Engineer: The target is an anti-sigma factor from Pseudomonadota, or possibly one domain of it. Its site is a partly hydrophobic helix face with neighbouring loops and strands.

Target sequence: MAVAAVSAGAAWTVRGAMDARHLQTVLATAAPDRAAGGYAQRAAIAHAVYAPDMGRPVEVGVDNEKGLVTWLTKRMGAPVRAPSLSQAGYELMGGRLLPGGAGPVALFMYGAGDGQRLTLYVTREATGEQTAFQFTQEGPVRVFYWVEGQFGYALSGAVSREELQRVSQEVYKQLQG

Starting minibinder, 72 residues: GADEEAERELRELLDFALEIAAIEDDPRIKNRIAAVLLSLIEGRLKSPEAQRRARRELEEHYPRFREWFASQ

Co-folded model of the target and the binder:
Amino acid sequence: MAVAAVSAGAAWTVRGAMDARHLQTVLATAAPDRAAGGYAQRAAIAHAVYAPDMGRPVEVGVDNEKGLVTWLTKRMGAPVRAPSLSQAGYELMGGRLLPGGAGPVALFMYGAGDGQRLTLYVTREATGEQTAFQFTQEGPVRVFYWVEGQFGYALSGAVSREELQRVSQEVYKQLQG
Amino acid sequence: GADEEAERELRELLDFALEIAAIEDDPRIKNRIAAVLLSLIEGRLKSPEAQRRARRELEEHYPRFREWFASQ
């Protein structure tokens, strides 16, 4: 009785270890990048996926901005605000909700007259300790990110680091208390 | 350790892109997600052999990934 149970358990354990080893071998040949926080890289991915879309870049358009903010606040479980970036040359196009691992994420889309787009990724997965601006880059997508209040924020774009920093400072100014 | 954390980070990024793909039915968005997945593999893995293995493993563990690639 005990011998059979141990044998079955051992076989199951060996099989699981072999599966994990195979995947681990694939990932162990990587040169992983540890420079960025977890949500900043996800924000860059979201930007890369959605910012080039010329068809329907947002779920809720700017023509119902009050409705957009109310909807996102309800889904996020805390007050979400859409900063006005008109003075920085970017107009709010609207927003959407994304999966975020630890819960839903709000993504605001902004467009400039030259066709450049920026995205603001708002998440609750990085809460508590307020941080200064941090910078990372995933391919052509640059990201400034920080934690303030109940949210982590990431502003992403393919613009110069200096321009992204300038706009990020305006976002930070508007979102602080 | 440190190697385990880096491995987890890459896996989480691939999973996030696939979560977006699961909720999107627009072929243009799916094609862009496929491009993002390939860019992550190519940017995070240095060896061409490792890149080919990672692509194959992704297709085997995520059958929908093969379908999306075939739509290119």

Analyst: The structures are computed, so every effect on binding is a prediction, not a measurement.

Engineer: The first design makes Phe16Arg and Leu40His. Binder Phe16, in helix 1, rests on target Arg42 and Ile45; Leu40, in helix 2, meets target Ile45 and Glu138. What happens?

Analyst: Predicted affinity falls sharply, and no reliable pose emerges. Polar side chains probably cover target Ile45 poorly, though either change could be responsible.

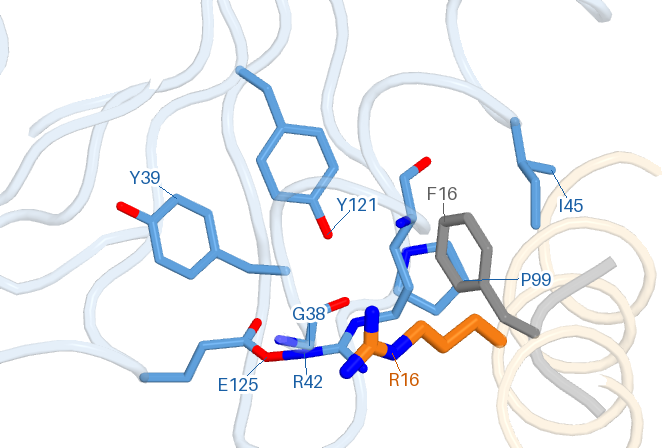
Phe16Arg overlaid on the earlier pose, with the old side chain gray, the new one orange, and target residues including Arg42 and Ile45 blue. Dashes in these pictures mark polar contacts in a single prediction; the discussion ignores those that don't recur across predictions.

Engineer: What about Phe16Ser, Ile33Trp, Val36Lys and Glu57Phe? In helix 2, Ile33 touches target Val49, and Val36 target Ile45 and Ala48. Glu57, in helix 3, meets target Val26.

Analyst: Predicted binding is greatly reduced, with no dependable placement. Losing a ring, crowding target Val49 or burying a charge could each contribute.

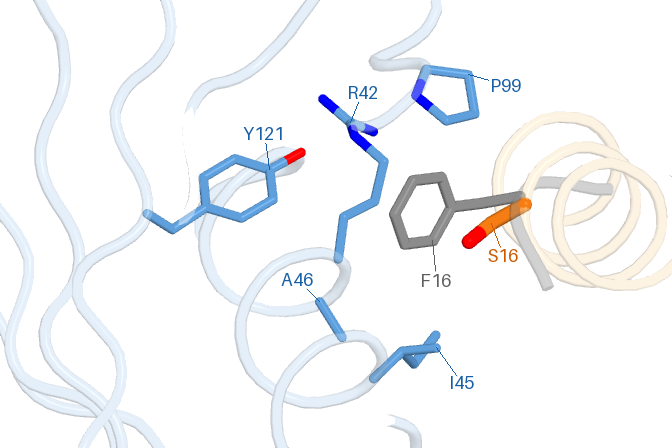
Phe16Ser overlaid near target Arg42, Ile45 and Pro99.

Engineer: Next are Ile20Leu and Ser39Ala. Ile20, in helix 1, lies against target Tyr50; Ser39, in helix 2, has no stable partner.

Analyst: Predicted binding is improved, and this becomes the baseline. Leu20 meets target Val49 and Pro99. The pose shifts, so target Asp53 loses its contact with binder Ile29 but also escapes the like charge of binder Asp26. Better fit or less repulsion may explain the gain, but neither change is isolated.

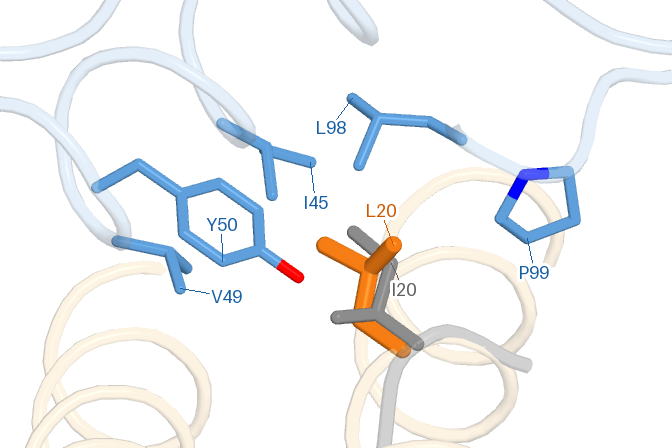
Ile20Leu beside target Val49, Tyr50 and Pro99.

Engineer: And Phe16Tyr with Ile23Glu, both in helix 1? Phe16 still covers target Arg42 and Ile45, while Ile23 touches target Pro99.

Analyst: Predicted binding is essentially unchanged, so the baseline stays. Tyr16 keeps the ring's contacts, reaches target Pro99 and hydrogen-bonds to its backbone. Glu23 still touches that proline, but binder Glu24 loses its hydrogen bond and packing with target Tyr50. Gains and losses may cancel.

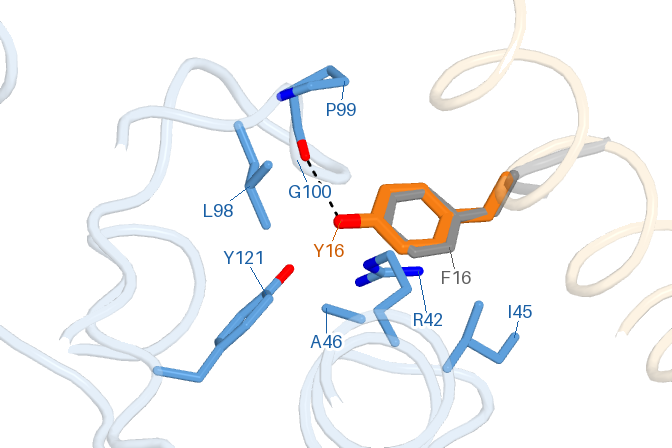
Phe16Tyr among target Arg42, Ile45 and Pro99.

Engineer: Take Glu5Asp, Phe16Glu and Glu19Leu in helix 1, plus Arg32Leu in helix 2. Glu5 has no lasting contact, Glu19 grazes target Pro99, and Arg32 lies across target Val49 and Pro52.

Analyst: Predicted affinity falls steeply, leaving the pose uncertain. A carboxylate replacing the ring beside target Ile45 is one plausible cause among the four changes.

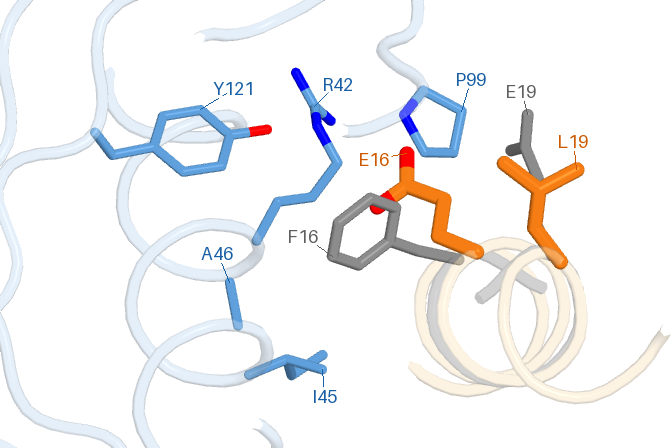
Phe16Glu and Glu19Leu overlaid near target Arg42, Ile45 and Pro99.

Engineer: Suppose Phe16Tyr comes with Gly43Ala, at a helix 2 position without a steady target partner?

Analyst: Predicted binding is about unchanged. Tyr16 again bonds to the backbone of target Pro99, but binder Asp26 moves back near target Asp53, and that repulsion may offset the bond.

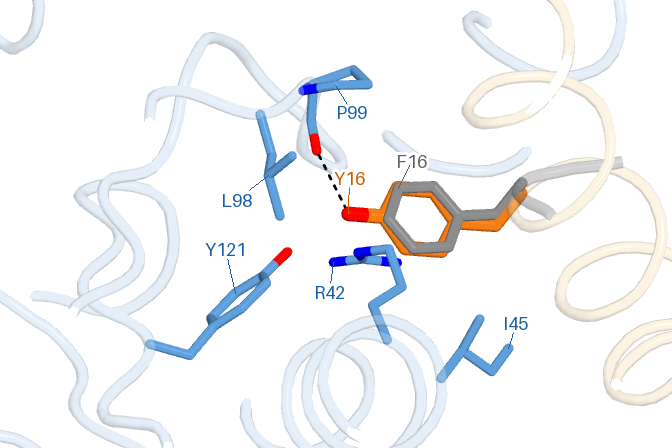
Phe16Tyr with target Arg42, Ile45 and Pro99.

Engineer: How about Ile23Tyr, Glu24Ile, Arg32Phe and Ile33Phe? Glu24, in a loop, hydrogen-bonds to target Tyr50 and forms salt bridges with target Arg56 and Arg96. The others cover target Pro99, Val49 and Pro52.

Analyst: Predicted binding is strongly reduced, and the binder cannot be placed reliably. Isoleucine cannot supply glutamate's polar bonds, and the added rings may overfill the interface.

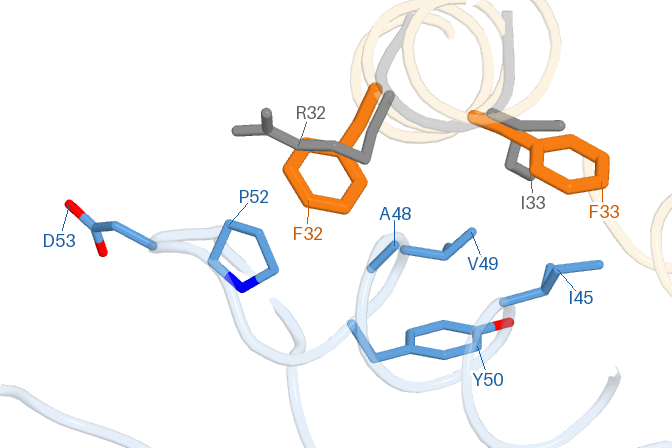
Arg32Phe and Ile33Phe overlaid near target Val49, Tyr50 and Pro52.

Engineer: Then Glu24Asp, at that same loop position, and Val36Leu? Val36 now sits against target Ala48 and Val49.

Analyst: There is a large fall in predicted affinity. Asp24 keeps only the bridge to target Arg96, and Leu36 moves onto target Ile45. Binder Leu40 loses target Ile45 and Glu138, although binder Arg32 gains a hydrogen bond to the backbone of target Val49. Aspartate may be too short and leucine too bulky: keeping the chemistry need not keep the fit.

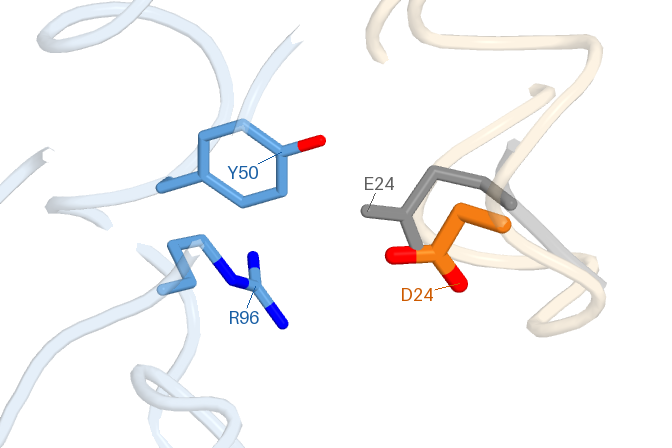
Glu24Asp beside target Tyr50 and Arg96.

Engineer: Another design combines Phe16Met, Glu24Leu, Arg32Ile and Val36Met. The old residues line the target from Arg42 to Pro52, with Glu24 also supplying its salt bridges.

Analyst: Predicted binding is greatly reduced, with no trustworthy pose. Hydrophobicity alone probably cannot replace the original shapes and the loop's polar bonds.

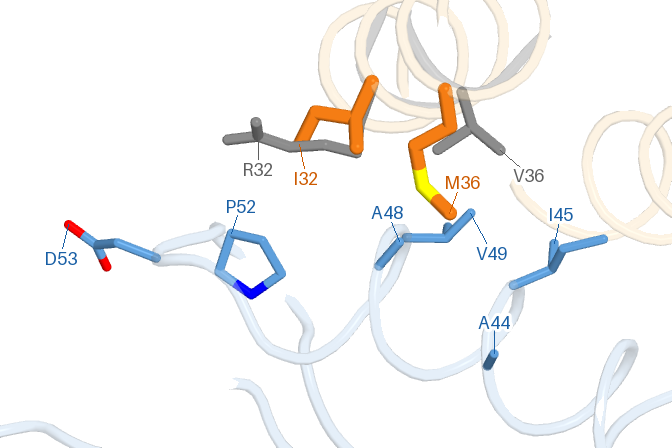
Arg32Ile and Val36Met overlaid near target Ala48, Val49 and Pro52.

Engineer: What of Phe16Tyr, Asp26Ser, Lys30Phe and Arg56Glu? Loop residue Asp26 brushes target Arg56. The binder's own Arg56, in helix 3, and Lys30, in helix 2, lack steady target contacts.

Analyst: That leaves predicted binding roughly unchanged. Tyr16 makes its backbone bond, while the other new residues have no stable partners. Binder Arg28 gains a salt bridge to target Asp53, which binder Ile29 also touches. The contacts don't explain why no gain follows.

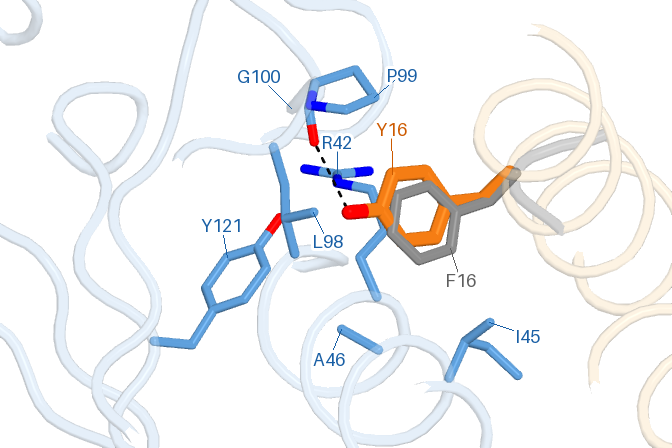
Phe16Tyr near target Arg42, Ile45 and Pro99.

Engineer: And Glu9Leu, Phe16Glu, Arg32Ile and Ile33Leu? Glu9, in helix 1, just reaches target Arg34; the rest cover target Arg42, Ile45, Val49 and Pro52.

Analyst: Predicted affinity falls far below the baseline, and the placement is unresolved. Every design lacking a ring at binder position 16 has fared badly, which suggests the ring matters, though other changes always accompany its loss.

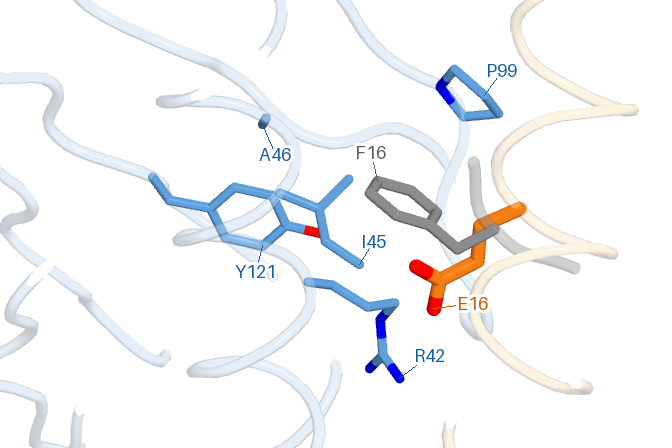
Phe16Glu overlaid near target Arg42, Ile45 and Pro99.

Engineer: Consider Phe16Tyr, Leu37Ala, Leu45Ala and Ser47Asp. Binder Leu37 is in helix 2, and Leu45 and Ser47 in the following loop; none of those three steadily touches the target.

Analyst: Predicted affinity rises, and all four changes join the baseline. The pose shifts and Tyr16 bonds to target Pro99, while the others still make no lasting contact. That bond also appears in designs with no gain, so contacts alone don't explain this. The other changes might act through the binder's shape.

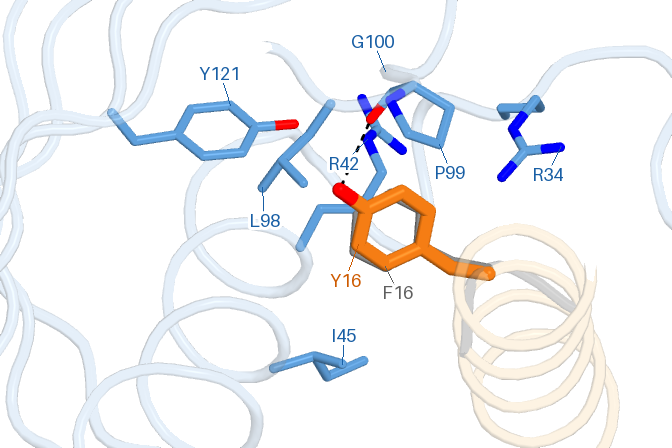
Phe16Tyr amid target Arg42, Ile45 and Pro99.

Engineer: What follows from Glu9Lys, Leu20Trp, Arg32Trp and His61Ser? Leu20 now touches target Tyr50 and Pro99, and Arg32 target Val49 and Pro52. Glu9 and helix 3's His61 have no steady partners.

Analyst: Predicted binding is severely reduced, without a credible pose. The tryptophans may be too large for these spaces.

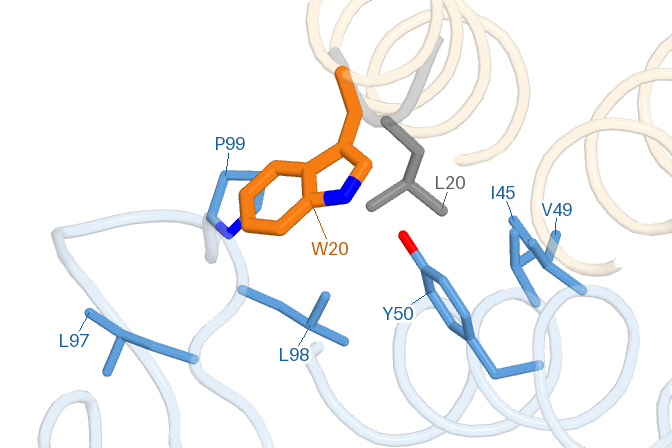
Leu20Trp overlaid near target Val49, Tyr50 and Pro99.

Engineer: And Glu9Gln with Gly43Ala, where neither old residue consistently meets the target?

Analyst: Predicted binding is practically unchanged. The pose shifts, but neither new residue engages the target, which probably accounts for the tolerance.

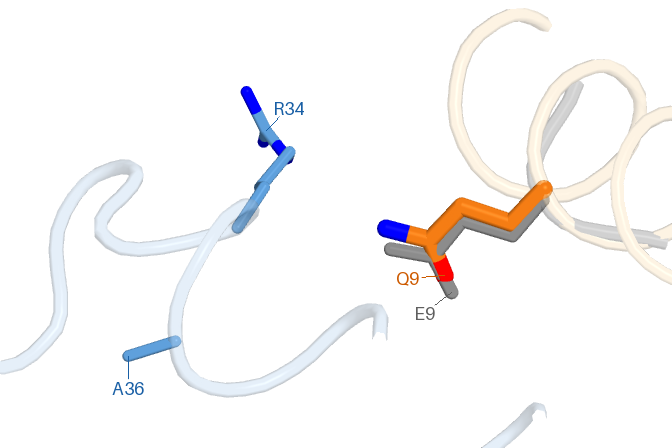
Glu9Gln near target Arg34 and Ala36.

Engineer: What about Arg28Ser and Arg32Asp in helix 2? Arg28 currently has no stable contact, while Arg32 covers target Val49 and Pro52.

Analyst: Predicted affinity falls. Ser28 only grazes target Asp53, and Asp32 only brushes target Val49 and Asp53. Likely causes are the loss of arginine's long packing surface and a negative charge placed near another.

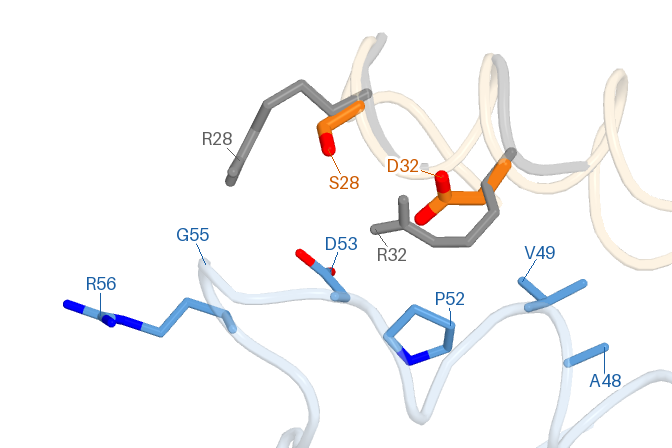
Arg32Asp and Arg28Ser beside target Val49, Pro52 and Asp53.

Engineer: Which design is best overall?

Analyst: The one carrying Phe16Tyr, Ile20Leu, Leu37Ala, Ser39Ala, Leu45Ala and Ser47Asp. Its predicted binding is improved over the start, and its interface is confidently modelled.

Final sequence: GADEEAERELRELLDYALELAAIEDDPRIKNRIAAVALALIEGRAKDPEAQRRARRELEEHYPRFREWFASQ

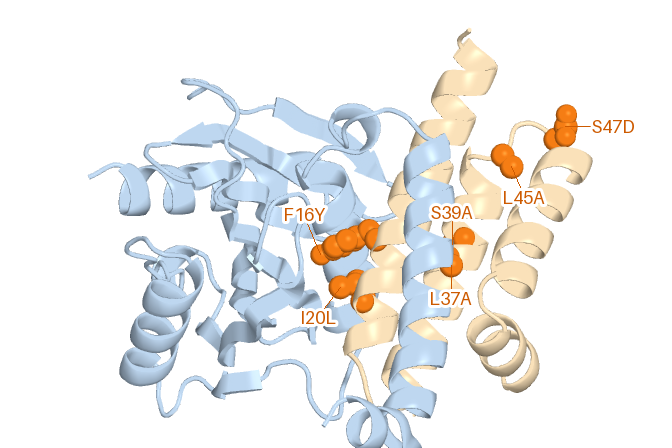
The final complex, with the target pale blue, the binder pale orange and the changed side chains as orange spheres.

Engineer: So what does this target want from a binder?

Analyst: The predictions favor closely fitted hydrophobic cover for target Ile45, Ala48, Val49, Tyr50 and Pro99. On the binder, that means an aromatic ring at position 16, where tyrosine adds a backbone hydrogen bond, and aliphatic side chains at Leu13, Leu20, Ile23, Ile29, Ile33, Val36 and Leu40.

Around these, they favor long charged residues: binder Glu24 reaching target Tyr50 and Arg96, binder Arg32 lying across target Val49 and Pro52, and binder Arg44 pairing with target Glu138.

They argue against charge at binder positions 16 and 36, extra bulk at 20, 33 and 36, a shorter or nonpolar residue at 24, and acidic groups near target Asp53. Because the changes come in combinations, each of these preferences is an inference.